# Substitutions in a minibinder against enterobactin synthase component D

The target was enterobactin synthase component D from Xanthomonas.

Target sequence: MQIATGNAREPIWPKTAVGSISHTHRLAMSAVAPADRWRGIGIDLEHLADPDAQAALRARVVNASELALLQTLHDAGDATLDALLTLVFSAKESLFKASFAVVGRYFDFSAEQVTGVNVAAGCLQLRLCESLCPSLPADHLCPVGFGWVDPQTVVTYRVW

Starting minibinder sequence: MSEELVARLNLSERFDEETGRYRTRRLAIYEDEDGNLILRLIPVDGDPDEVVPLDAKTPEERAAELAQETYEELEEELEERRRRKEEQ

The two are predicted to dock like this:
């Protein structure tokens, strides 16, 4: 069975599969999971933000409570702040992409709250701040996995 | 096999002129007995790199191309797992 490309240059997945693609200026990635067991998959590749991009991430992606959490992790030596900001941005993108086919509408970064990051385990927890659909109600907990594909590039993944 | 396959992934880098190849890494997400998702590199025999024509696509175009490759690899692995289960 062949994968077609839709009008927005996104793959049209066979009905037996869910999938996601992502790219940076240098890297390309694809993920596929069986649709009979999984409702969606989202992946996201992100290069670490430079200082100017960090300011934009802080302004657009996280609220004060989230930033305080990331600062605590940074102060404990778990990761640099730019890595944590990039990671949260990427994780929120992966959740959006994994859920979009079911949710069917745009939702902003404010619909998702990071509540924990386990850097050693490569797992981060998002909590929904609003109901997105019946199967994704407010306060639902959405774990997102992550890993580093090189020292400056993170991949995040969400399967549900 | 205590872990269940969840997803197959392919990650491809820009063409490396020194080696004459793209580096493409194969990964999978597995679910362990506790329901945790684990991302692992899939070992392959020999060099996992692929040789790509001089007209290599942009990263965006390569990601779309990888969709087909990744789907085919998932289907092959699911079929092999089903065959092994039936042989038990």

All structures and binding outcomes described here were predicted by computer rather than measured.

Step 1. The starting design served as the first parent sequence, the best design so far. R8Q changed a residue in the binder's first strand whose backbone hydrogen-bonded to that of target V32. Predicted binding strength seemed level with the parent sequence, which was kept. Glutamine made the same bond, probably because this pairing between strands depends little on the side chain.

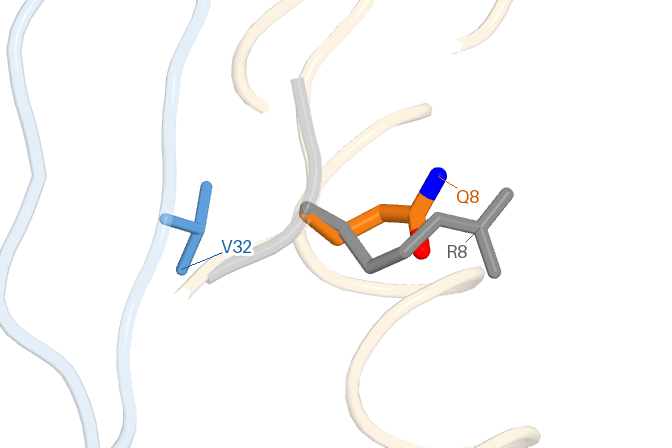
R8Q beside target V32, with the old side chain in gray, the new one in orange and target residues in blue. Throughout, dashed lines are the polar contacts of just the one model drawn; the text follows the consensus of the predictions, so the two can differ.

Step 2. A7M/R62Q/L66Y altered binder A7, which rested against target A33, and two helix residues: R62, touching target A28, and L66, touching target A28 and M29. With these substitutions, the complex was predicted to be far less stable, and they were dropped. No reliable binding arrangement emerged, so the new contacts are unknown. Crowding by methionine or tyrosine is plausible, but no single change can be blamed.

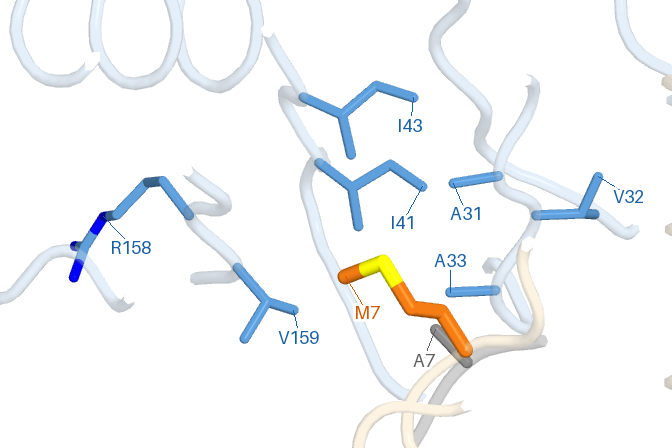
A7M with target A31, V32, A33, I41, I43, R158 and V159.

Step 3. A7R alone replaced the small alanine facing target A33. The modelled interface bound worse, so alanine stayed. Arginine touched target V32 and A33 and hydrogen-bonded to the V32 backbone, but binder R8 lost its own backbone bond there, and binder V6 lost contact with target V159. A long side chain here probably disturbed the strand pairing.

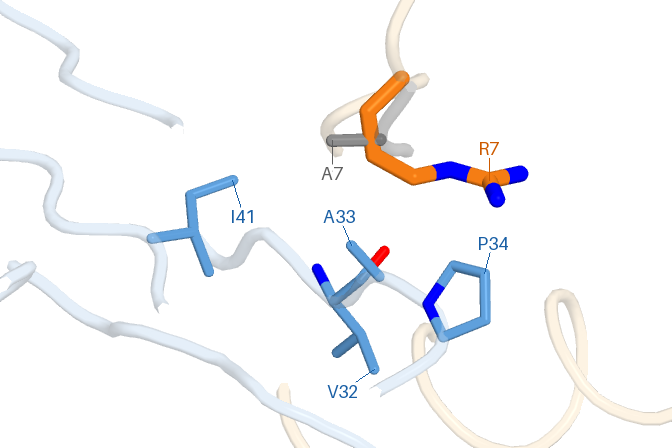
A7R with target V32, A33, P34 and I41.

Step 4. E4H/A7V changed binder E4, which only grazed target R37, and the same alanine beside target A33. The swap gave a weaker predicted binder and was discarded. Histidine hydrogen-bonded to target R37 and valine reached target A31, I41 and V159, while binder V6 again lost V159. This fits a preference for a small residue at position 7, although histidine may have contributed.

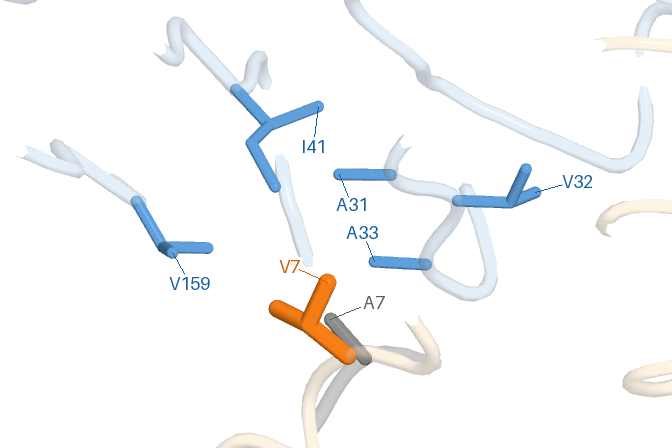
A7V with target A31, V32, A33, I41 and V159.

Step 5. R14I replaced an arginine that hydrogen-bonded to the backbone of target H25 and lay against target R26, pairing with its backbone too. The computed interface was likely better than that of the parent sequence, and R14I was carried forward. Isoleucine gave up the H25 bond, kept both R26 interactions and added contact with target L27. It may have helped by removing a positive charge beside the target arginine, or because side chains that branch near the backbone suit strands.

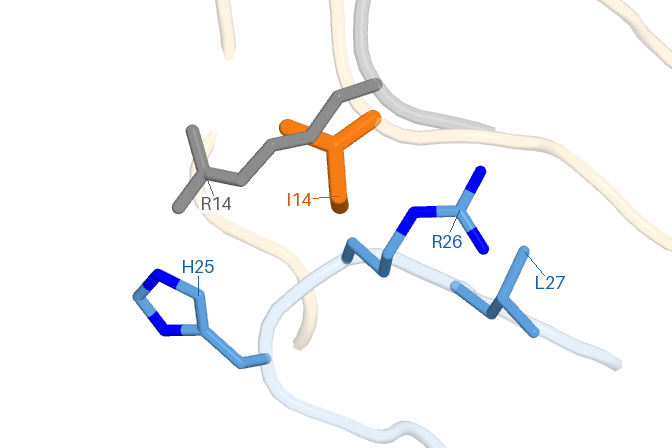
R14I with target H25, R26 and L27.

Step 6. I14V trimmed the new isoleucine, which touched target R26 and L27. Predicted association was on par with the parent sequence, so isoleucine remained. Valine kept the R26 interactions but no longer reached L27, and binder E60 lost a salt bridge to target R9. The L27 contact therefore seemed less important than what both residues share: an uncharged, branched side chain.

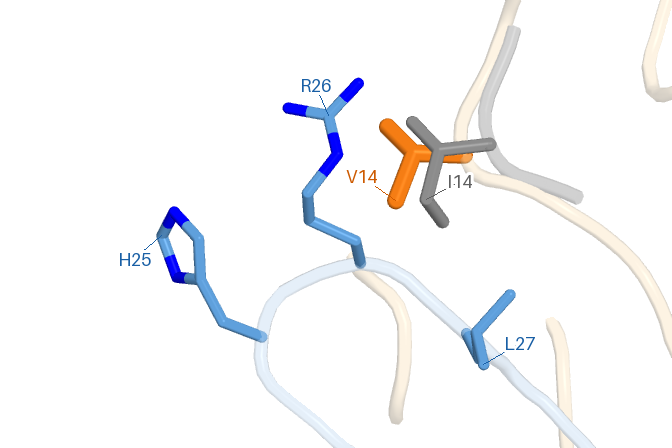
I14V with target H25, R26 and L27.

Step 7. N10H/L11V/E13G changed three residues in the binder's first strand. N10 paired with the backbone of target S30, L11 contacted target L27, M29, L45 and V149, and E13 touched target L27. Predicted binding strength seemed higher, and this variant became the parent sequence. Histidine preserved the pairing, valine touched target M29, and glycine hardly met the target. Binder R62 gained a hydrogen bond to the backbone of target R26, while binder I14 lost its hold on that residue. With so much packing lost, the contacts do not readily explain the gain, and no single substitution can be credited.

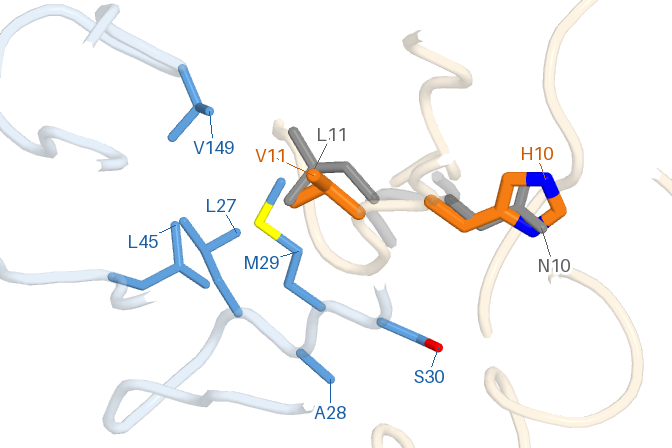
L11V and N10H with target L27, A28, M29, S30, L45 and V149.

Step 8. R62Y replaced the helix arginine that now bonded to the backbone of target R26 and touched target A28. With tyrosine there, the complex was expected to be less stable, and arginine was retained. The ring kept the A28 contact but lost the hydrogen bond, which probably relied on arginine's flexible reach. A bond gained between binder R25 and the backbone of target V149 apparently did not compensate.

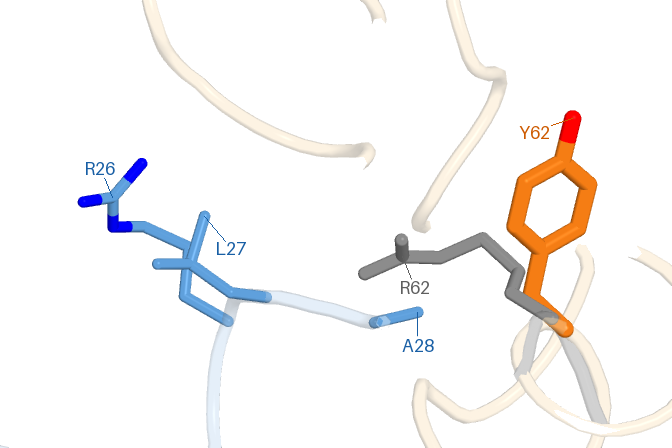
R62Y with target R26, L27 and A28.

Step 9. Y71F removed the hydroxyl from a binder tyrosine that nestled among target M1, I3, P14, A17 and V32 and hydrogen-bonded to target T16. The modelled interface bound about the same, leaving the parent sequence unchanged. Phenylalanine kept all the packing and lost only the hydrogen bond, suggesting that the hydroxyl was dispensable.

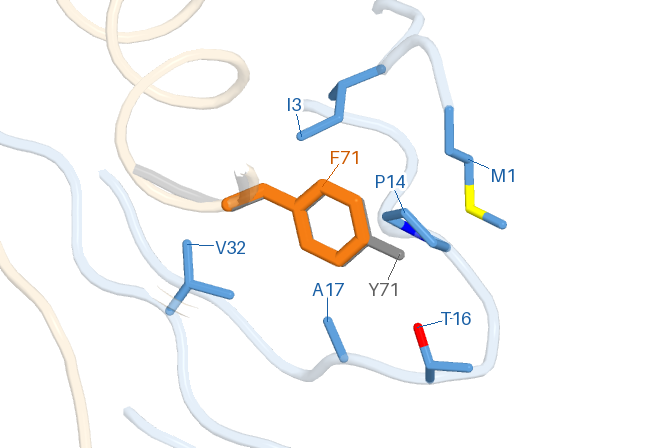
Y71F with target M1, I3, P14, T16, A17 and V32.

Step 10. E31R/L39K/Q68E changed charges at three binder positions. E31 formed a salt bridge with target R37, L39 lay against target Y157 and bonded to it through the backbone, and Q68 touched target Q2 and I3, bonding to the I3 backbone. The result was a weaker predicted binder, which was set aside. Arginine touched target W38 but put a positive charge near R37, lysine left Y157 for the backbone of target F146, and glutamate made no lasting contact. Charge repulsion and the lost contacts could each have contributed.

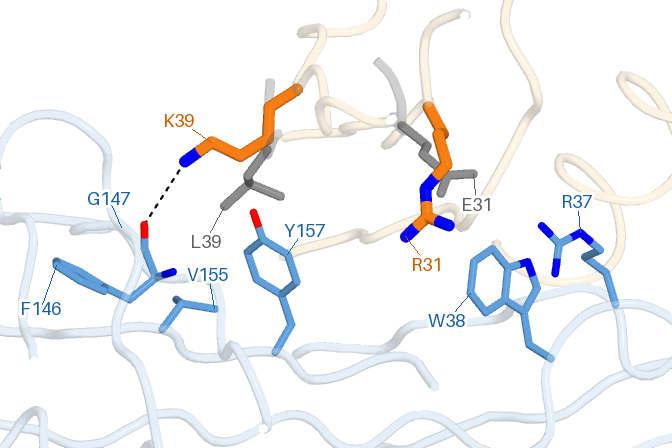
L39K and E31R with target R37, W38, F146, G147, V155 and Y157.

Step 11. A64L/Y71V enlarged a binder alanine that brushed target P11 and I21 and shrank the tyrosine lying among target M1, I3, P14, T16, A17 and V32. The computed interface was likely equal to that of the parent sequence, which stayed. Leucine contacted target R9, E10, P11 and I21, while valine touched target I3, W13, P14 and V32. Either the ring was unnecessary or added packing at position 64 offset its loss.

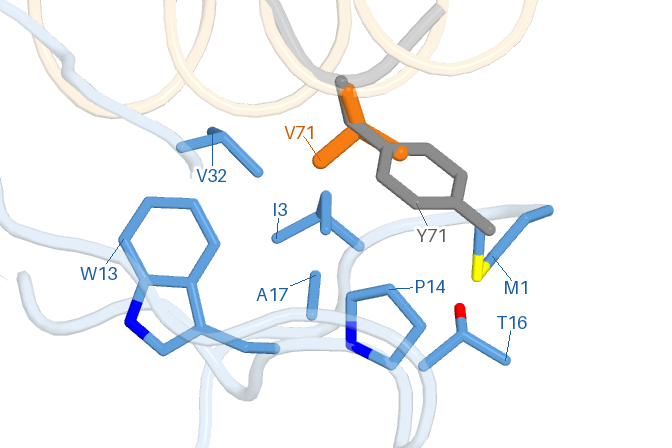
Y71V with target M1, I3, W13, P14, T16, A17 and V32.

Step 12. E72D shortened a glutamate on the binder's helix that had no consistent contact with the target. Association was predicted to be on par with the parent sequence, and the substitution was not kept. Aspartate just skimmed target M1, and binder Y71 lost its bond to target T16. A change that preserves charge at the interface's edge would plausibly matter little.

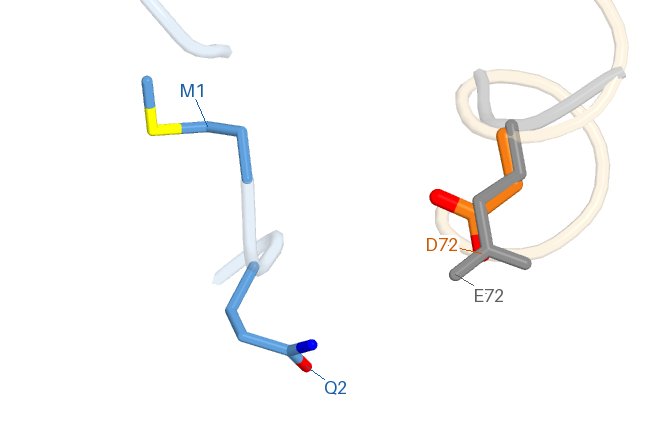
E72D with target M1 and Q2.

Step 13. L41F/A64Q changed binder L41, in the third strand and without a regular target partner, and binder A64, barely within reach of target P11 and I21. Predicted binding strength seemed higher, making this the new parent sequence. Phenylalanine settled against target V149. Glutamine touched target T5 and P11 and hydrogen-bonded to T5 and the backbone of target A4. Binder E60 also gained a salt bridge to target R9, while binder Y71 lost its bond to target T16. Both larger side chains probably bridged gaps, though their contributions were not separated.

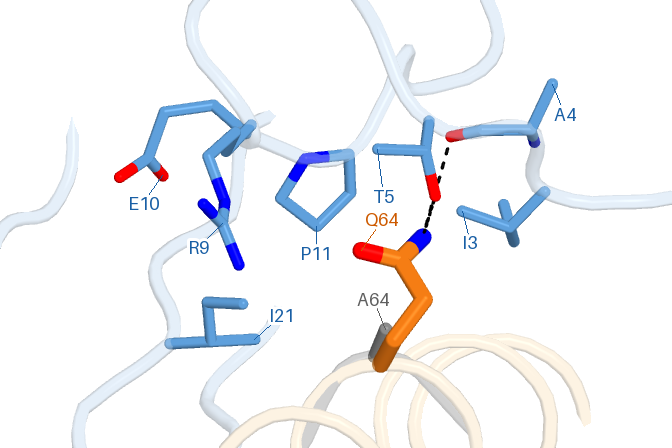
A64Q with target I3, A4, T5, R9, E10, P11 and I21.

Step 14. L39N/R62E replaced the binder leucine against target Y157 and the arginine that touched target A28 and bonded to the backbone of target R26. The complex was predicted to be far less stable, and the pair was rejected. Asparagine still touched and hydrogen-bonded to Y157, but binder L37 lost its backbone bond to that residue. Glutamate kept only the A28 contact. Its side chain cannot donate arginine's hydrogen bond, a likely cost given step 8, and added polarity at position 39 may also have hurt.

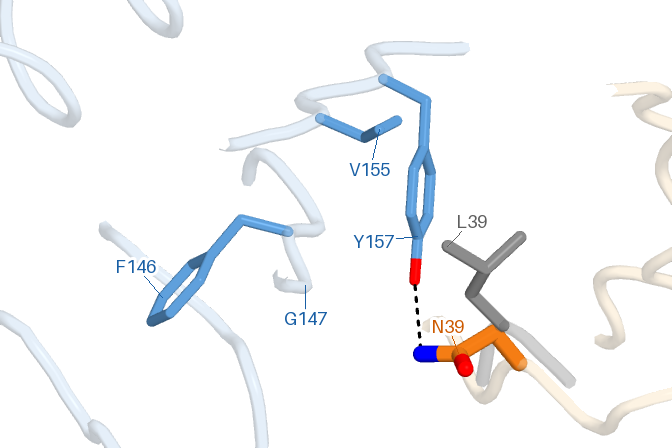
L39N with target F146, G147, V155 and Y157.

Step 15. R8Y/L37F/F41Y introduced three aromatic substitutions. Binder R8 paired with the backbone of target V32, L37 touched target V159 and made a backbone bond to target Y157, and F41 rested on target V149. The modelled interface bound much as before, so the parent sequence stood. Binder Y8 kept the pairing, F37 shifted to target W38, and Y41 hydrogen-bonded to the backbone of target V149. The new contacts may have roughly balanced those lost.

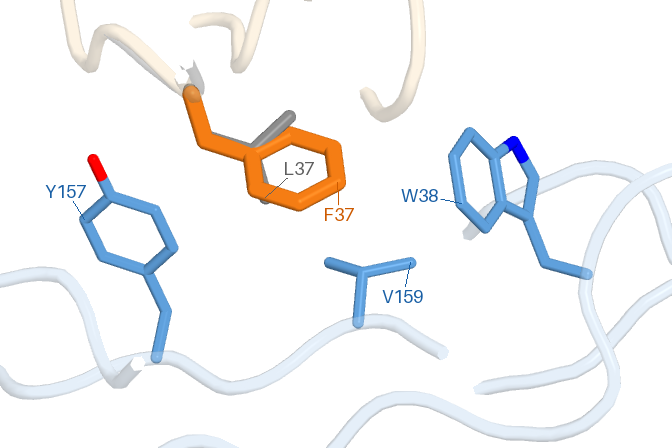
L37F with target W38, Y157 and V159.

The best design came from step 13. It carried N10H/L11V/E13G/R14I/L41F/A64Q and was predicted to bind far better than the starting design, with a confidently modelled interface.

Final sequence: MSEELVARLHVSGIFDEETGRYRTRRLAIYEDEDGNLILRFIPVDGDPDEVVPLDAKTPEERAQELAQETYEELEEELEERRRRKEEQ

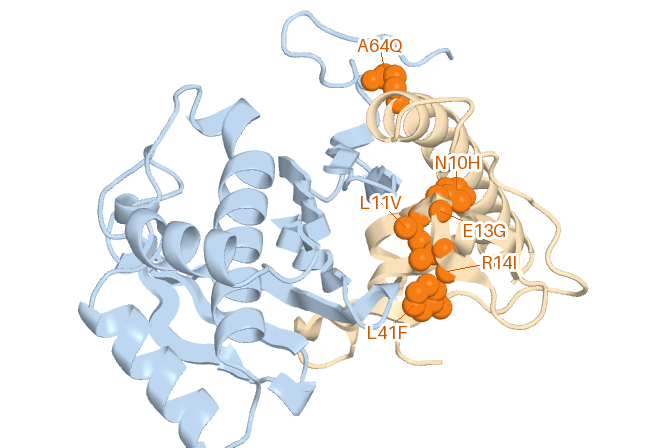
The whole final complex, with the target in pale blue, the binder in pale orange and side chains that differ from the start as orange spheres.

The predictions favored a binder strand whose positions 8, 10 and 12 pair with the backbones of target V32, S30 and A28. Position 8 tolerated varied side chains, whereas position 7 did best as alanine and position 14 as an uncharged, branched residue. Nonpolar side chains at binder 9 and 11 covered target M29, and those at 37, 39 and 41 covered target V159, Y157 and V149.

Along the binder's helix, the predictions favored arginine at 62, reaching the backbone of target R26, and hydrophobic packing at 71, where the hydroxyl was optional. Glutamines at 64 and 68 bonded to the target's N-terminal segment, and the one at 64 was favored together with phenylalanine at 41. The predictions argued against enlarging position 7 or replacing binder R62. More tentatively, since these changes came only in combinations, they disfavored a polar residue at 39, tyrosine at 66, glutamate at 68 and a positive charge facing target R37.